Interviewer: The target is an OmpH family outer membrane protein from Bacteroidales.

Target sequence: MMMSSLKYLSSTFLLMLTFAFASAQNTHVKLAHYDEDEIVKLMKETEAAERTLKSLSDQYEAEMEKMEGEYTRKAAEYQNEHASWDETIKRVRMEEIHTIKLKMQNYYDMASKTLSDKRNELYIPVHKKIDQAVAEVAKEQGFLYVWDVKALKYCSPQAVDITSMIKRKLGIK

Starting binder sequence: REELKELKEETAEVSKNNISLEEIKELKDRLERYIENGDDPTDIEDKFIAFAMLKLVKVFSIEKELREIDEEE

This is the structural model for those sequences.
Amino acid sequence: MMMSSLKYLSSTFLLMLTFAFASAQNTHVKLAHYDEDEIVKLMKETEAAERTLKSLSDQYEAEMEKMEGEYTRKAAEYQNEHASWDETIKRVRMEEIHTIKLKMQNYYDMASKTLSDKRNELYIPVHKKIDQAVAEVAKEQGFLYVWDVKALKYCSPQAVDITSMIKRKLGIK
Amino acid sequence: REELKELKEETAEVSKNNISLEEIKELKDRLERYIENGDDPTDIEDKFIAFAMLKLVKVFSIEKELREIDEEE
């Protein structure tokens, strides 16, 4: 014999809820896209990140300039005075000049990597904040999928662009 | 951007010491123009790379002159 009517009501209600939910997803899948680069460019955190990167880059440029000046000065001394030096002095002076060049090459390698790593670090919270805003807009508007427009090979003019909604969620404009 | 990648490769060729002083001078001029003509705001990395390449190319030019002094003796 069947279970009590209360148990059937609970099971039937749960089945109807799952069926209605699945049916809504199958018939009306809402899709949207946004332009992440446009939003990134407008965020305060991006402006602060770019100021930090510029300050660091300026310091690295100054150090490269200093080392180049030191190289040039020592090279000019060699050009002007080598004829008056014995072979041992010429060798030592040339080694000093070559050492400065190697320091410049190593500094370039370290500085360019440091700038790249710092950019990635500073942009993590930027993308995290955008991801949260995208999720909130999608939930509020009922979008199942939202794409950065650059991830799409094709985007119809009829496609829903929610860039403005995301900007408003972030307090931009 | 594509120009910067090309300039980096040419600068690396200069460090291998197979390029004339005239070619080094042309590379220096191209790097100077790239720095001045940053029409598209490149990221700070690209500007630093171009700046550093310019300093290295200048150093490589001087190094070649020093080697020529030693070879003539």
């Amino acid at each position: 014999m069947m279970m009590s009517s209360l148990k059937y009501l609970s099971s039937t209600f749960l089945l109807m809820l799952t069926f209605a939910f699945a049916s809504a997803q199958n018939t009306h899948v809402k899709l949207a896209h946004y332009d992440e680069d446009e939003i990134v460019k407008l965020m305060k955190e991006t402006e602060a990140a770019e100021r930090t990167l510029k300050s660091l880059s300026d310091q690295y440029e100054a150090e490269m300039e200093k080392m180049e000046g030191e190289y040039t000065r020592k090279a000019a001394e060699y050009q002007n005075e080598h004829a008056s030096w014995d072979e041992t002095i010429k060798r030592v002076r040339m080694e000093e000049i070559h050492t400065i060049k190697l320091k410049m090459q190593n500094y370039y390698d370290m500085a360019s990597k440091t700038l790249s790593d710092k950019r990635n670090e500073l942009y993590i919270p930027v993308h995290k904040k955008i991801d949260q805003a995208v999720a909130e807009v999608a939930k509020e508007q009922g979008f199942l999928y939202v794409w950065d427009v650059k991830a799409l090979k094709y985007c119809s003019p009829q496609a829903v662009d929610i860039t403005s909604m995301i900007k408003r969620k972030l307090g931009i404009k | 951007r594509e120009e910067l990648k090309e300039l980096k490769e040419e600068t690396a060729e200069v460090s291998k010491n197979n390029i004339s002083l005239e070619e080094i001078k042309e590379l220096k001029d191209r790097l100077e123009r790239y720095i001045e003509n940053g029409d598209d705001p490149t990221d700070i990395e690209d500007k630093f790379i171009a700046f550093a390449m310019l300093k290295l190319v200048k150093v490589f030019s001087i190094e070649k002159e020093l080697r020529e002094i030693d070879e003539e003796e």

Designer: All the structures and binding effects here come from computation, not measurement.

Interviewer: Tell me what N18->S with K55->A does to affinity for the target.

Designer: It leaves predicted affinity about unchanged, so the starting binder remains the working design. Binder position 18 is in a loop and has no steady target contact either way. On the binder's third helix, K55 forms a salt bridge with target E65 and rests against E68. Alanine keeps only the E68 contact, which suggests the bridge is dispensable.

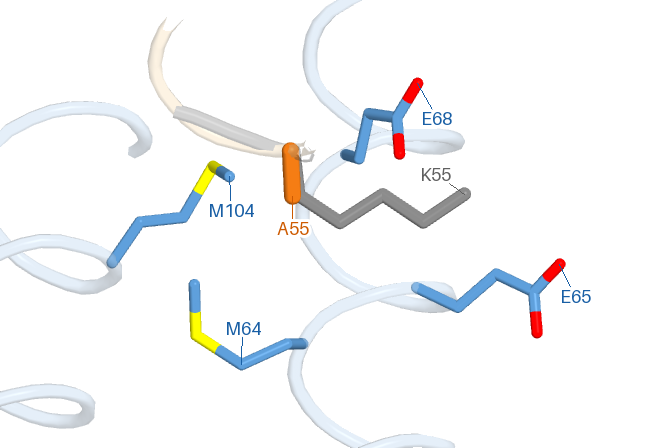
K55->A beside target M64, E65 and E68, with the old side chain gray, the new one orange and target residues blue. Here and below, any dashes link polar atoms that lie close in one sampled model; the text counts only contacts that most of the models share.

Interviewer: True or false: a mutant with E45->H, F51->R, E63->T and L66->Q would outperform the working design.

Designer: False, they are predicted to tie, so we keep none of it. Histidine gives up E45's salt bridge to target R119, while arginine makes one with target E61. Threonine trades a bridge to target K101 for hydrogen bonds to Y71. L66 nestles among target A75, Y78, Q79, M94 and I97, where polar glutamine holds only Y78. Gains and losses may be cancelling.

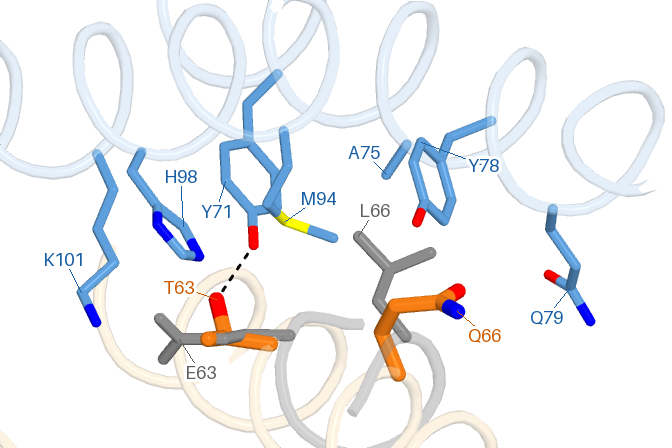
L66->Q and E63->T near target Y71, Y78, M94 and K101.

Interviewer: I'm worried E45->V and A52->S might wreck binding. Should I be?

Designer: No, they seem to leave modelled binding alone, and the working design stays. Valine loses the hydrogen bonds to target S116 and the bridge to R119, but lies against L115, S116 and R119. Nonpolar contact can apparently substitute for charge here. Serine, still small, touches target Y108 as alanine does.

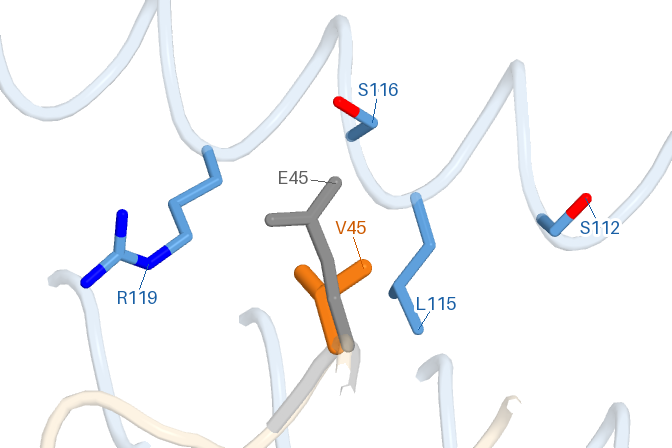
E45->V with target L115, S116 and R119.

Interviewer: Is the set F60->Y, I62->L, E65->I and D70->I harmful or helpful to the complex?

Designer: Helpful, by prediction, and this mutant becomes the working design. Tyrosine stays against target K101, and its hydroxyl adds a hydrogen bond to Q105. Leucine keeps target Y71 and T72 and also reaches A75. Binder I65 loses a hydrogen bond to target Q79 and only grazes it, while I70 exchanges a hydrogen bond to target Y78 for contact with M94. Broader nonpolar contact may help, but no single edit can take the credit.

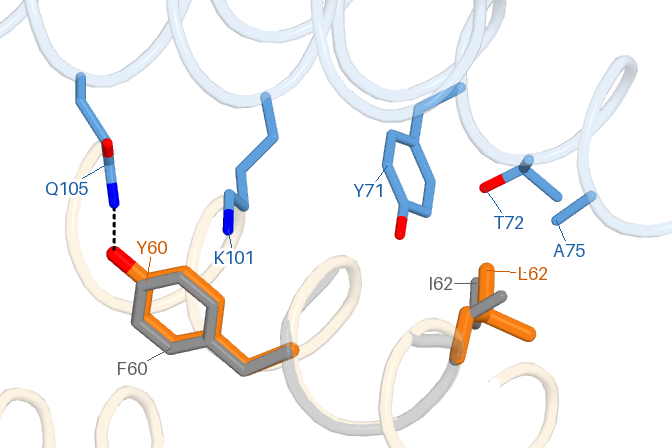
I62->L and F60->Y with target Y71, T72, A75, K101 and Q105.

Interviewer: Do L56->V and E63->D together raise, lower or preserve binding?

Designer: They lower predicted binding, so both are dropped. L56, midway along the binder's third helix, leans on target M104. The shorter valine loses that and just brushes M64. Aspartate keeps the salt bridge to target K101 and adds hydrogen bonds to Y71, so valine is the likelier culprit.

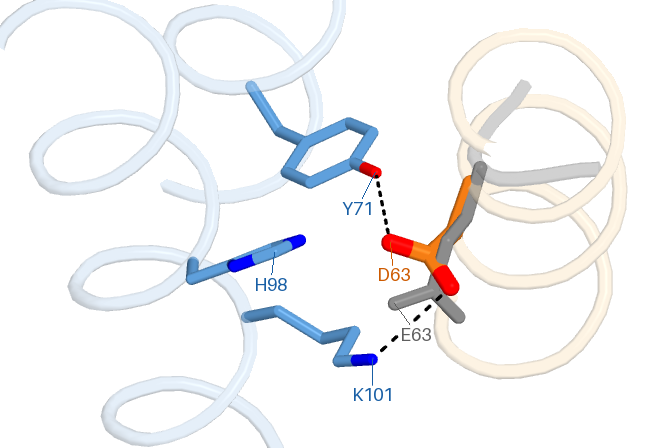
E63->D with target Y71, H98 and K101.

Interviewer: Would I44->F, E45->D, I49->E and K58->M strengthen the binder's grip?

Designer: No, the predicted grip stays roughly where it is, and so does the working design. Phenylalanine keeps target L53 and K54 but loses E50. Aspartate retains the bridge to target R119, though not the hydrogen bond to S116. Binder E49 still meets target Y108, and M58 still meets target E68. With the main partners preserved, these positions look tolerant.

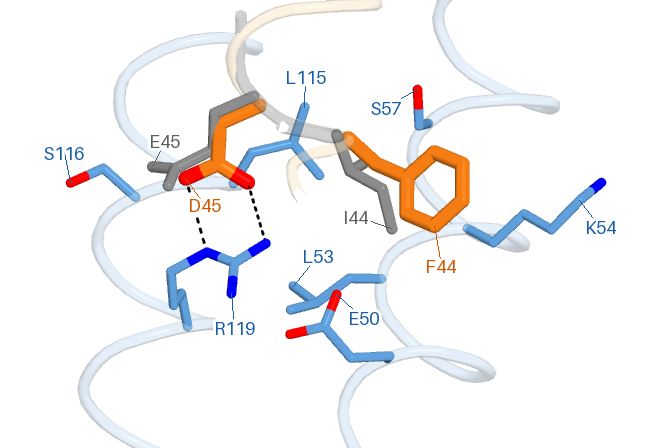
I44->F and E45->D with target L53, K54, L115 and R119.

Interviewer: What do M53->Q and K58->E do to affinity?

Designer: They leave it about the same in the model, and neither is kept. Glutamine replaces methionine's packing against target Y108 with a hydrogen bond. Binder E58 puts a negative charge close to target E68, which should repel, yet the pair shows no net cost. Perhaps water screens the charges.

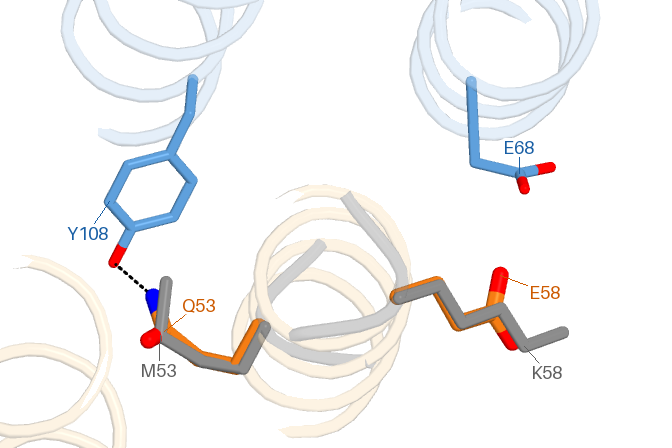
K58->E and M53->Q with target E68 and Y108.

Interviewer: True or false: I49->M with K55->R would beat the working design.

Designer: False, the prediction is a tie, so we move on without them. Methionine sits against target Y108 as isoleucine does. Arginine keeps lysine's contacts with target M64, E65 and E68, and shifts the salt bridge from E65 to E68. That looks like an even exchange.

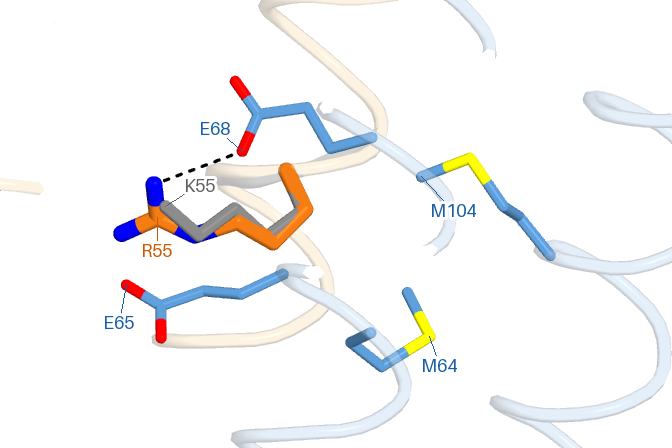
K55->R with target M64, E65 and E68.

Interviewer: Should I worry about L56->V combined with E73->W?

Designer: Yes, binding is predicted to worsen, and the mutant is set aside. Valine again loses target M104. At the binder's tip, E73 hydrogen-bonds to target H82 and forms a salt bridge with K90, while tryptophan finds no steady partner. Either loss could matter, though both mutants carrying V56 fare worse, which points to a need for leucine's reach.

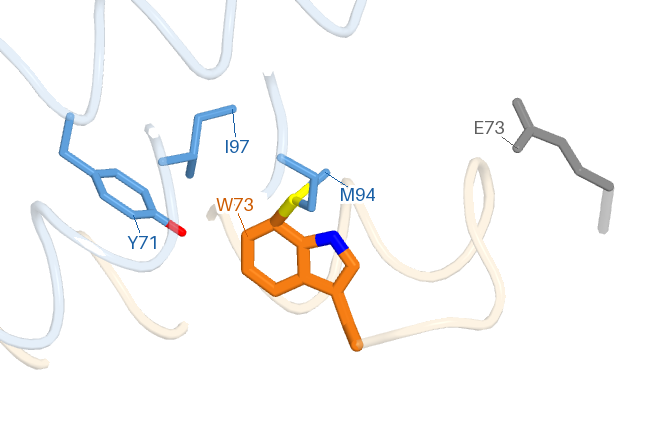
E73->W, with the old binder laid onto the new pose and target Y71, M94 and I97 drawn.

Interviewer: Are K8->L, I49->E, I65->T and I69->E harmful or helpful?

Designer: Neither. They are computed to be roughly neutral and aren't carried forward. Position 8, on the binder's first helix, only skims target Y108 with either side chain, as position 65 does target Q79. Glutamate at 49 again keeps Y108. Binder I69 lies against target Q79 and H82, and glutamate substitutes a hydrogen bond to Q79. This polar patch seems to accept either chemistry.

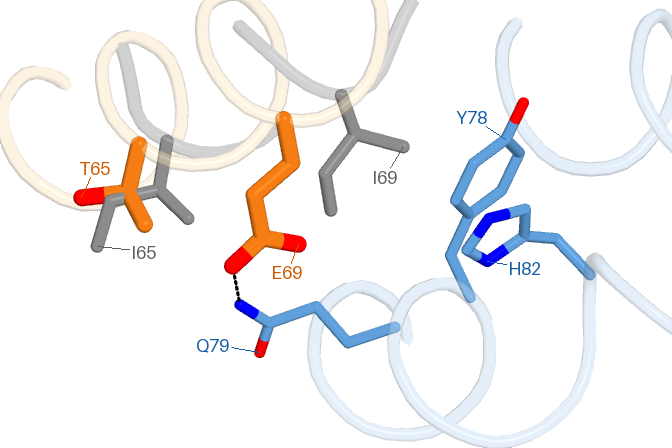
I69->E and I65->T with target Y78, Q79 and H82.

Interviewer: Indicate whether D40->K with M53->L raises, lowers or preserves binding.

Designer: It raises predicted binding, giving us a new working design. Binder position 40, in a loop, has no steady target contact before or after, and leucine rests on target Y108 as methionine does. Nearby, binder A52 gains target M64 and L56 gains Q105, but those contacts also appear in mutants that tie. The contacts don't really explain this gain.

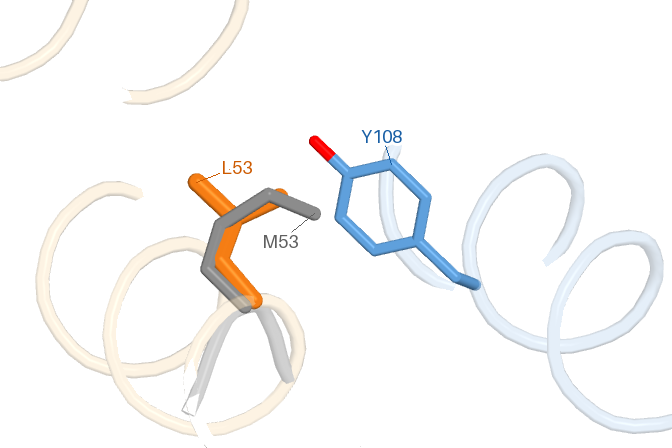
M53->L with target Y108.

Interviewer: Would D43->F and K55->R tighten the hold on the target?

Designer: No, the expected hold is much the same, so the working design stands. In the loop before the binder's third helix, D43 hardly reaches target R119, whereas phenylalanine settles against it. Arginine loses touch with target E65 and bridges to E68. Again, a salt bridge from position 55 brings no evident advantage.

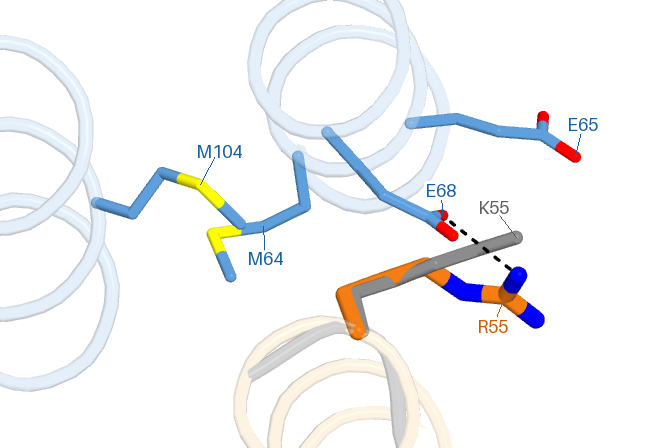
K55->R with target M64, E65 and E68.

Interviewer: Tell me what I44->M, F51->Y, L53->E and E73->M do to affinity.

Designer: They lower it in the prediction and are discarded. Methionine at 44 adds target S57, tyrosine adds a hydrogen bond to target E65, and glutamate adds one to target Y108. But binder M73 scarcely meets target H82 and K90, losing the hydrogen bond and salt bridge, and binder E45 loses target R119. Both mutants that replace E73 fare worse, so its charge may matter, although neither isolates it.

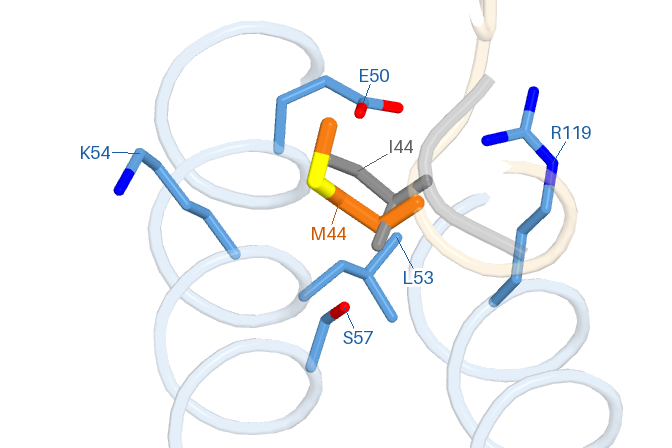
I44->M with target L53, K54 and S57.

Interviewer: True or false: F51->P with L62->K would outperform the working design.

Designer: False, it is predicted to underperform by a wide margin, so we leave it. F51 lies against target E61 and E65, while proline makes only glancing contact with E61. Proline also lacks the backbone hydrogen a helix needs, so it may distort the main binding helix. Lysine keeps target Y71 and A75 and hydrogen-bonds to Q79, but loses T72 and brings charge to a spot leucine fills. I suspect proline more, though both could contribute.

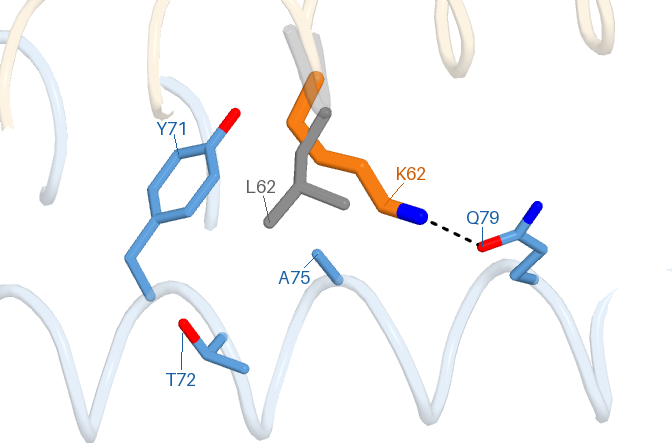
L62->K with target Y71, T72, A75 and Q79.

Interviewer: Could P41->D and E45->I damage binding?

Designer: They should enhance it, according to the model, and this becomes the working design. Binder loop position 41 has no steady target contact either way. Isoleucine gives up the salt bridge but lies along target L115, S116 and R119, and binder D43 now bridges to R119 instead. That arrangement may supply both packing and charge pairing. Valine makes the same contacts in a mutant that only ties, so the loop edit may share the credit.

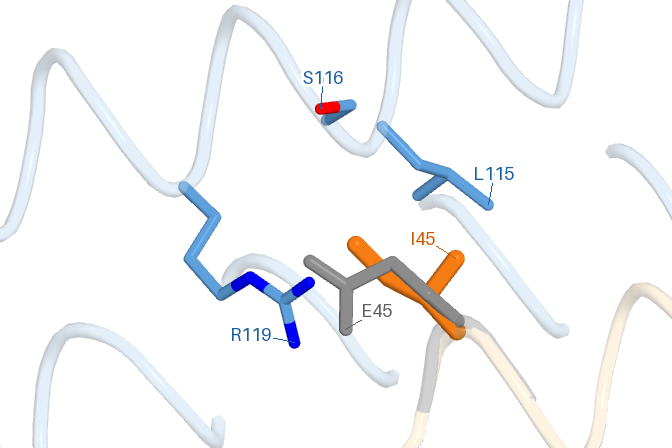
E45->I with target L115, S116 and R119.

Interviewer: Is I35->L with E72->N harmful or helpful?

Designer: Neither, it is predicted to be about neutral and isn't adopted. Position 35 is on the binder's second helix and 72 is at the end of its third. Neither touches the target steadily, before or after, which probably explains the tie.

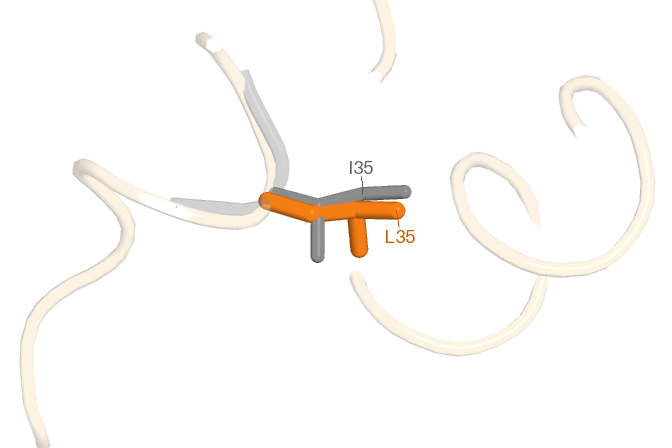
I35->L, with no target residue close enough to draw.

Interviewer: Do E13->K and D39->S raise, lower or preserve binding?

Designer: They preserve predicted binding, and the working design is unchanged. Position 13, on the binder's first helix, and 39, in a loop, lack steady target contacts with old or new side chains, so their charges seem to matter little.

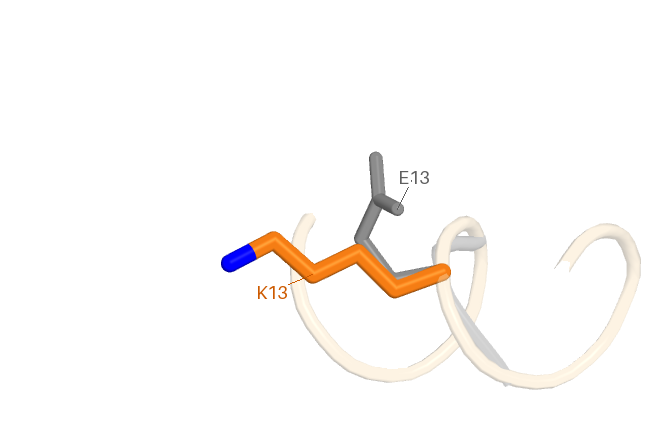
E13->K, with no target residue near enough to show.

Interviewer: Which design comes out best overall?

Designer: The one carrying D40->K, P41->D, E45->I, M53->L, F60->Y, I62->L, E65->I and D70->I. It is predicted to bind far better than the start, with a confidently modelled interface.

Final sequence: REELKELKEETAEVSKNNISLEEIKELKDRLERYIENGDKDTDIIDKFIAFALLKLVKVYSLEKILREIIEEE

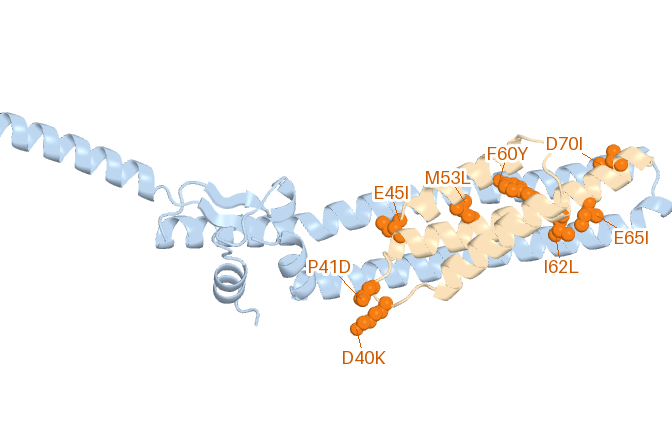
The final complex, with the target pale blue, the binder pale orange and side chains that differ from the start as orange spheres.

Interviewer: What does this target want from a binder?

Designer: The predictions favor a long, unbroken helix with a mostly nonpolar face. Near its start, binder I44 meets target L53 and K54, I45 meets L115 and R119, and aromatic F48 sits among Y60, E61, A111 and L115. In the middle, binder I49, A52 and L53 gather around target Y108, L56 reaches M104, and V59 meets Y71 and K101. Further along, binder L62, L66 and I70 cover the stretch containing target Y71, A75, Y78 and M94. F48 and V59 are never varied, so their importance is inferred from contacts alone.

The favored polar pairings are binder D43 with target R119, Y60 with Q105, E63 with K101, and E73 with K90. Binder positions 49, 55, 58 and 69 appear forgiving. The predictions argue against shortening L56, swapping E73 for a nonpolar residue, or combining proline at 51 with lysine at 62. Since edits always come in groups, each preference remains an inference.